User: The target is an ACB domain-containing protein: MTDQETEFKRAQEYIQKAPSNGDTSNEDKLKYYAYYKQATEGPATGKRPGVFDLVARYKYDAWAKLGKLSKEEAMAGYVKTLEQSAPEWRKYFEQTTSKL
The starting binder is a nanobody: EVQLLESGGGLVQPGGSLRLSCAASGFTLSKYAMSWVRQAPGKGPEWVSGIMDGNDETYYADSVKGRFTISRDNSKNTLYLQMNSLRAEDTAVYYCARDSQPLSDDNVTYRGQGTLVTVSS
Where do they meet?

Model: The binder's framework covers target Val51, Phe52 and Leu54. Its CDR3 loop runs past target Asp53 and across helices bearing Lys29, Tyr36, Lys37, Val55 and Lys59. Numbering is sequential along each chain, not an antibody scheme. All structures and binding effects here are computed, not measured. Each variant is compared with the reference, the best design so far.

User: Binder Pro102, in CDR3, rests against target Lys29 and Val55. Tell me what Pro102 to Ile does to affinity.

Model: It raises predicted affinity, and this variant becomes the reference. Ile102 touches target Asn26, Lys29 and Leu30, though binder Leu103 loses contact with target Tyr32. The branched hydrocarbon probably fits this helical surface better than proline's ring.

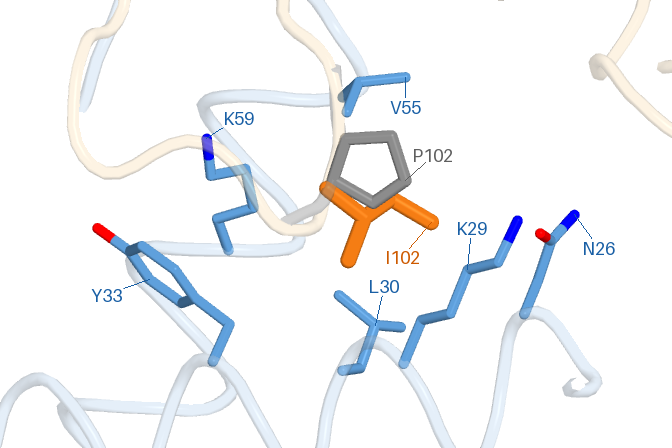
Pro102 to Ile, with the old side chain gray, the new one orange, and target residues including Asn26, Lys29 and Leu30 blue. Only one of the repeated predictions is pictured each time, with dashes for its possible hydrogen bonds; only those that persist from model to model count as bonds in the text.

User: Binder Glu57, in CDR2, has no stable target contact. Suppose Glu57 to Ser is introduced. What happens to binding?

Model: Little change is predicted, so the reference stays. Serine makes no lasting contact either, which may explain why removing the charge matters so little.

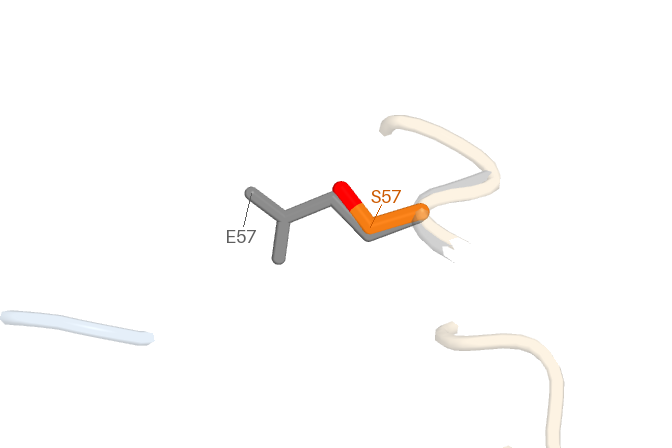
Glu57 to Ser, with the old binder laid onto the new pose and no target residue near enough to draw.

User: In CDR3, Asp105 forms a salt bridge with target Lys37 near Glu41, while binder Asn107 touches target Ala56 and hydrogen-bonds to Lys59. Is Asp105 to Arg with Asn107 to Ser predicted to strengthen or weaken binding?

Model: It is predicted to weaken it greatly. No reliable pose emerges, and this pair alone cannot show which mutation is responsible.

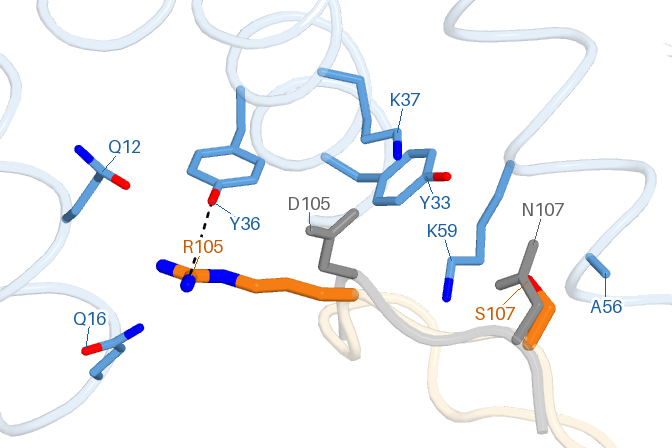
Asp105 to Arg and Asn107 to Ser, with target Tyr36, Lys37, Ala56 and Lys59.

User: Relative to the reference, would Asn107 to Ser alone be expected to raise or lower binding?

Model: Lower it, most likely, and by a lot, even with Asp105 intact. The pose is uncertain, but serine may be too short to reach target Ala56 and Lys59 as asparagine does.

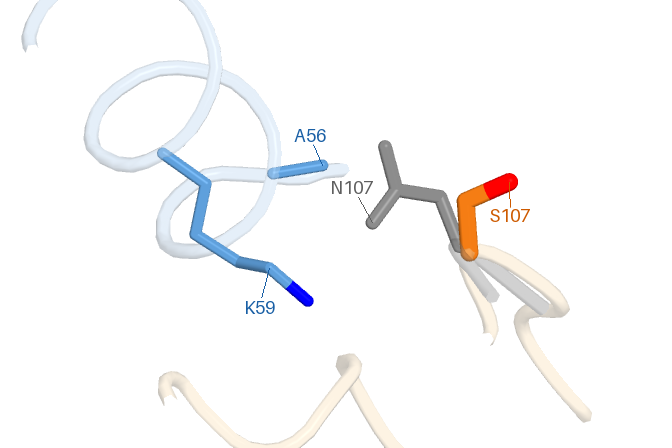
Asn107 to Ser, with target Ala56 and Lys59.

User: Binder Gln101 has a backbone hydrogen bond to target Lys59, and its neighbor Ile102 lies against target Asn26, Lys29 and Leu30. Does Gln101 to Ala with Ile102 to Arg make a better or worse binder?

Model: A far worse one in the predictions, with no dependable placement on the target. Arginine may be repelled by target Lys29, but its effect cannot be separated from alanine's.

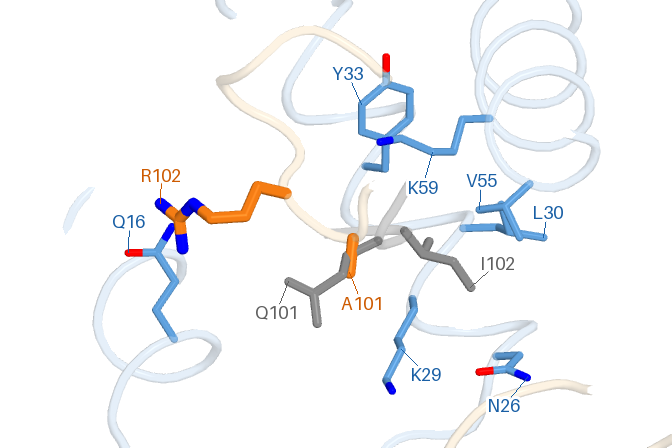
Gln101 to Ala and Ile102 to Arg, laid onto the reference pose, with target Asn26, Lys29, Leu30 and Lys59.

User: Ser100, in CDR3, hydrogen-bonds to target Asp53 through both backbone and side chain. Would you expect Ser100 to Lys to loosen the binder's hold?

Model: Yes, the modelled hold loosens sharply, and the new contacts are uncertain. Lysine might seem a natural partner for aspartate, but a small hydroxyl probably fits here in a way that a long charged chain cannot.

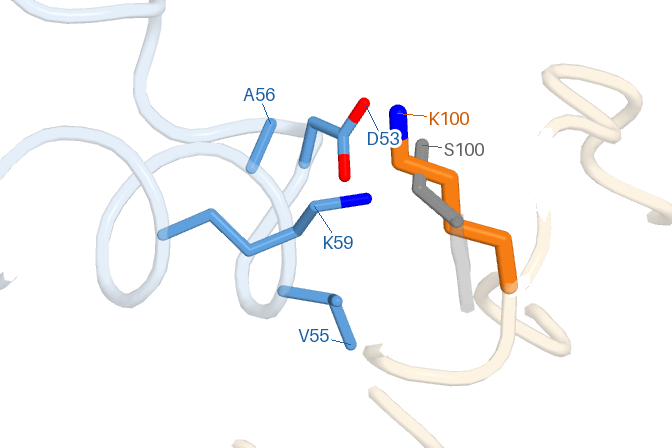
Ser100 to Lys, with target Asp53, Val55, Ala56 and Lys59.

User: Ser104, also in CDR3, makes a backbone hydrogen bond to target Lys59. Tell me what Ser104 to Trp does to affinity.

Model: It lowers predicted affinity. Without a trustworthy pose the reason is tentative, but the bulky ring may disturb the loop shape that supports that bond.

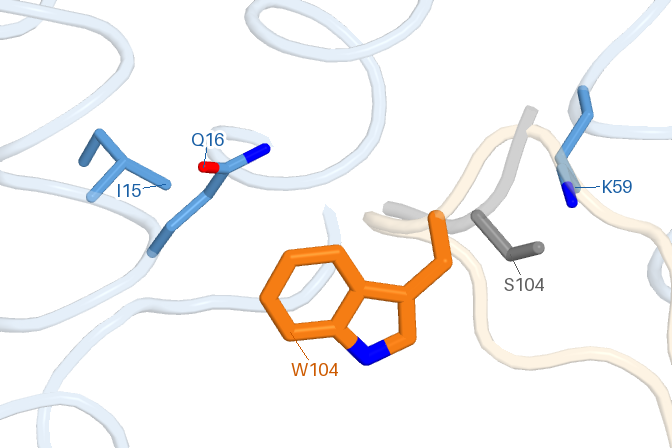
Ser104 to Trp, with target Ile15, Gln16 and Lys59.

User: Suppose Ser100 to Glu replaces the binder hydroxyl that bonds to target Asp53. What happens to binding?

Model: It is expected to weaken. Glu100 gains a salt bridge with target Lys59 and touches Val55 and Ala56, but sits near the negative Asp53. Binder Asn107 loses its contacts, and binder Thr109 leaves target Phe52. Repulsion and disturbed neighbors appear to outweigh the new bridge.

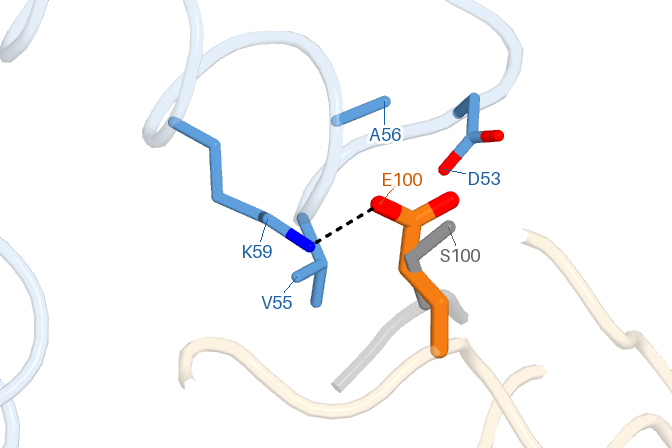
Ser100 to Glu, with target Asp53, Val55, Ala56 and Lys59.

User: Asp99, in CDR3, lies against target Asp53 and Val55 and hydrogen-bonds to the Val55 backbone. Is Asp99 to Leu predicted to strengthen or weaken binding?

Model: It is predicted to strengthen it greatly, and Leu99 joins Ile102 in the reference. Leucine keeps the packing against both residues, although the hydrogen bond goes and binder Thr109 loses contact with target Phe52. The likely benefit is removing a negative charge pressed against target Asp53.

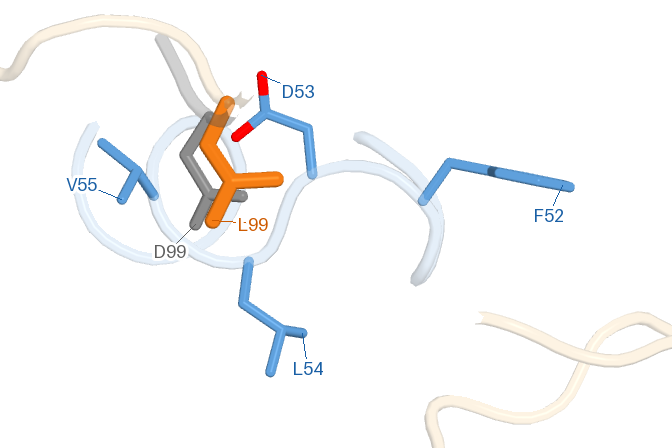
Asp99 to Leu, with target Phe52, Asp53, Leu54 and Val55.

User: Binder Asn107 still contacts target Ala56 and Lys59. Relative to the reference, would Asn107 to Arg be expected to raise or lower binding?

Model: Neither; predicted binding stays about the same, and the reference keeps asparagine. Arg107 forms a salt bridge with target Glu41 but approaches the positive Lys37. Elsewhere, binder Ala97 gains contact with target Phe52, binder Asp105 shifts its packing from target Tyr36 to Lys37, and binder Thr109 lets go of target Asp53. Gains and losses plausibly cancel.

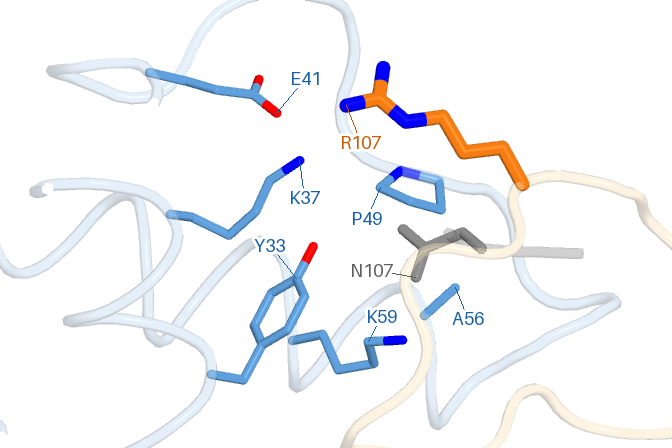
Asn107 to Arg, with target Lys37, Glu41, Ala56 and Lys59.

User: Binder Ile102 sits against target Asn26, Lys29 and Leu30. Does Ile102 to Gln make a better or worse binder?

Model: A much worse binder, by prediction, with no well-defined pose. A polar amide is probably a poor match for target Leu30 and the hydrocarbon stem of Lys29.

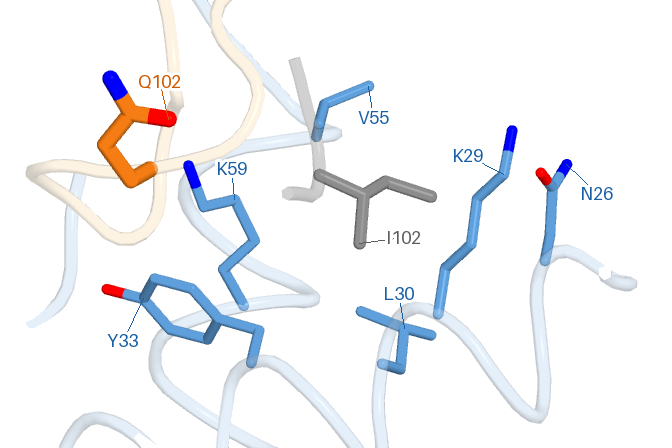
Ile102 to Gln, laid onto the reference pose, with target Asn26, Lys29 and Leu30.

User: Consider Ile102 to Met at that same patch, plus Asn107 to Ser, replacing the binder's partner for target Ala56 and Lys59. Would you expect the hold to loosen?

Model: Yes, the computed hold loosens greatly. Met102 keeps isoleucine's partners, but Ser107 has no stable contact. Binder Asp105 leaves target Tyr36, while binder Ser35 gains a hydrogen bond to the target Phe52 backbone. Ser107, already damaging alone, could explain the loss, so methionine's own effect is unknown.

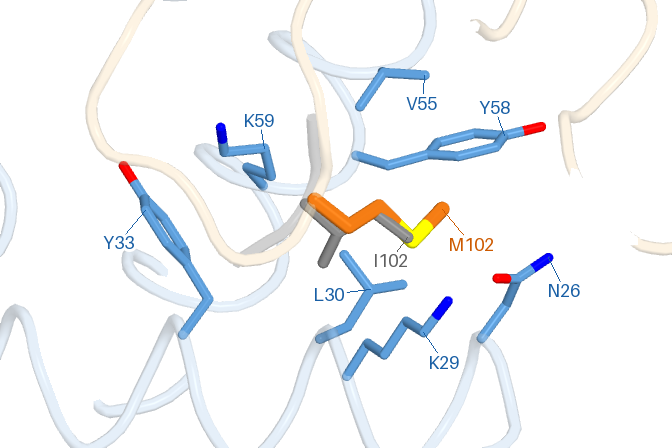
Ile102 to Met, with target Asn26, Lys29 and Leu30.

User: Binder Leu99 rests on target Asp53 and Val55. Tell me what Leu99 to Arg does to affinity.

Model: It lowers predicted affinity steeply, and the binder cannot be placed reliably. Despite the opposite charge on target Asp53, arginine may be too large or too costly to bury here.

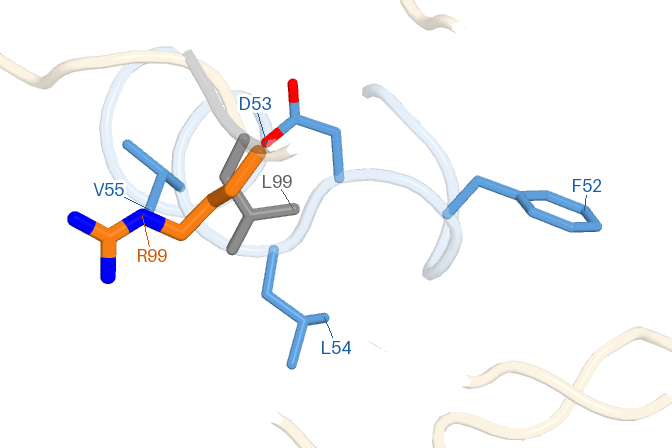
Leu99 to Arg, with target Phe52, Asp53, Leu54 and Val55.

User: Suppose Leu99 to Glu goes into that same spot, along with Asn55 to Asp, at a CDR2 position with no regular target contact. What happens to binding?

Model: It is expected to weaken severely. Binder Asp55 remains unengaged. Glu99 touches target Leu54 and Val55 and hydrogen-bonds to their backbones, but binder Ser100 loses its bonds to target Asp53. Restoring negative charge at 99 is the likelier cause, though neither mutation is isolated.

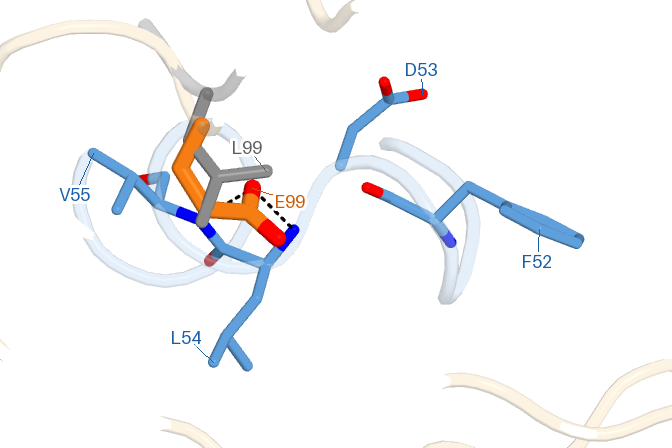
Leu99 to Glu, with target Phe52, Asp53, Leu54 and Val55.

User: Binder Asp105 touches target Tyr36 and pairs with Lys37, close to the like-charged Glu41. Is Asp105 to Gln predicted to strengthen or weaken binding?

Model: It is predicted to weaken it. Gln105 lies against target Tyr36 and hydrogen-bonds to it, but the salt bridge is gone. That attraction seems to be worth more than relief from target Glu41.

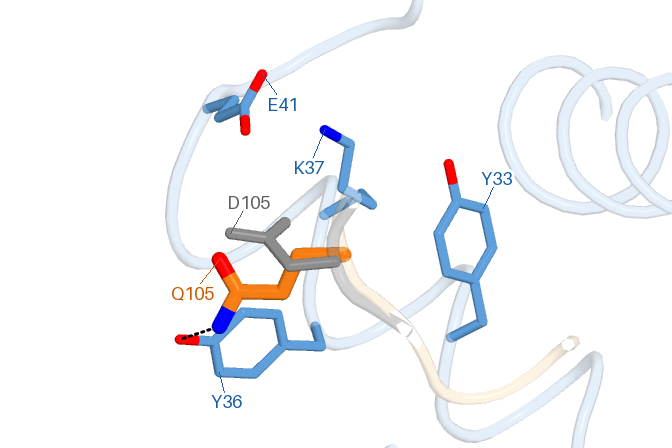
Asp105 to Gln, with target Tyr33, Tyr36, Lys37 and Glu41.

User: Binder Ser100 bonds to target Asp53, and binder Ile102 meets target Asn26, Lys29 and Leu30. Relative to the reference, would Ser100 to Asp with Ile102 to Leu be expected to raise or lower binding?

Model: Lower it, most likely by a wide margin. The pose is unresolved. An acid beside target Asp53 is a plausible cause, consistent with Ser100 to Glu, but leucine may contribute too.

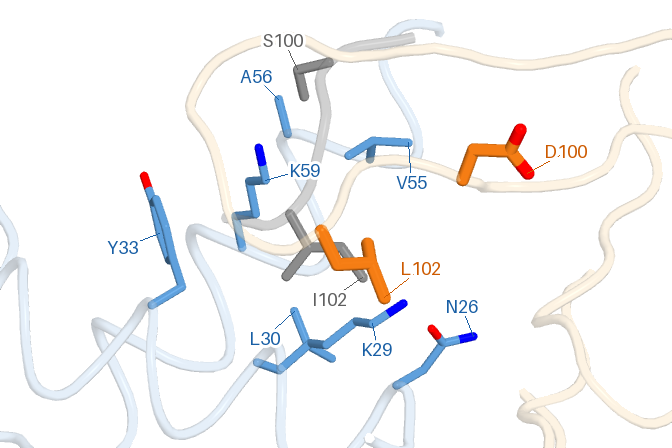
Ser100 to Asp and Ile102 to Leu, with target Asn26, Lys29, Leu30, Val55 and Lys59.

User: Binder Leu99 contacts target Asp53 and Val55, while Asp106, in CDR3, only grazes target Lys59. Would you expect Leu99 to Gln with Asp106 to Glu to loosen the hold?

Model: No, the predicted hold tightens, and this variant becomes the reference. Gln99 keeps the packing and hydrogen-bonds to the backbones of target Phe52, Leu54 and Val55. Glu106 still just brushes target Lys59. Binder Ala97 and Thr109 gain contact with target Phe52, and binder Ile102 adds a backbone hydrogen bond to target Lys59. A neutral amide plausibly satisfies the target backbone without repelling Asp53, but the gain belongs to the pair of mutations.

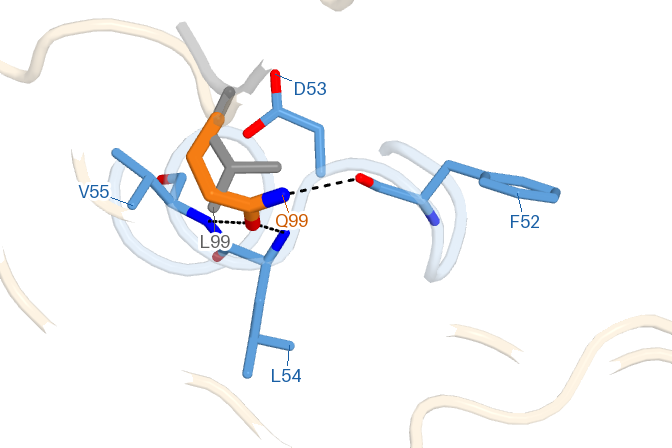
Leu99 to Gln, with target Phe52, Asp53, Leu54 and Val55.

User: Which design ranks highest overall?

Model: The one carrying Asp99 to Gln, Pro102 to Ile and Asp106 to Glu. It is predicted to bind far better than the start, with a confidently modelled interface.
Its sequence is: EVQLLESGGGLVQPGGSLRLSCAASGFTLSKYAMSWVRQAPGKGPEWVSGIMDGNDETYYADSVKGRFTISRDNSKNTLYLQMNSLRAEDTAVYYCARQSQILSDENVTYRGQGTLVTVSS

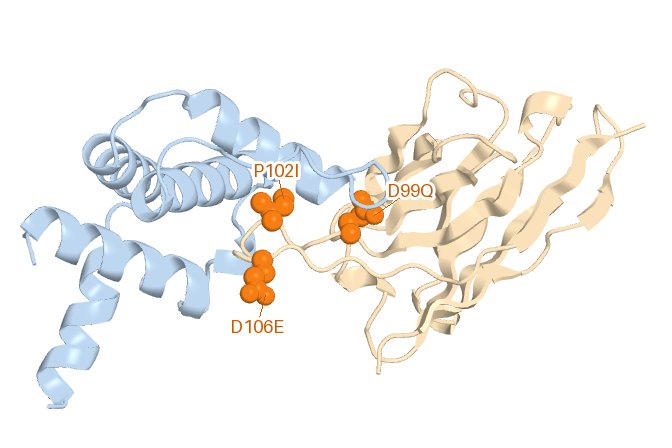
The whole final complex, with the target pale blue, the binder pale orange, and side chains that differ from the start as orange spheres.

User: What does this target want from a binder?

Model: In the favored design, framework Val37, Pro45, Trp47, Tyr95 and Arg111 cover the hydrophobic target patch of Val51, Phe52 and Leu54, though no variant tests those positions.

In CDR3, the predictions favor an uncharged residue at 99 beside target Asp53: leucine, or better still glutamine, seen only alongside Glu106. They favor a small hydroxyl at 100, hydrophobic isoleucine at 102, serine over bulky tryptophan at 104, and aspartate at 105 to pair with target Lys37. Position 107 seems to need a polar side chain long enough to reach the target, as asparagine and arginine do.

They disfavor charge of either sign at 99 or 100, glutamine at 102 or 105, and serine at 107. A new salt bridge appears to offer little when it costs neighboring residues their contacts.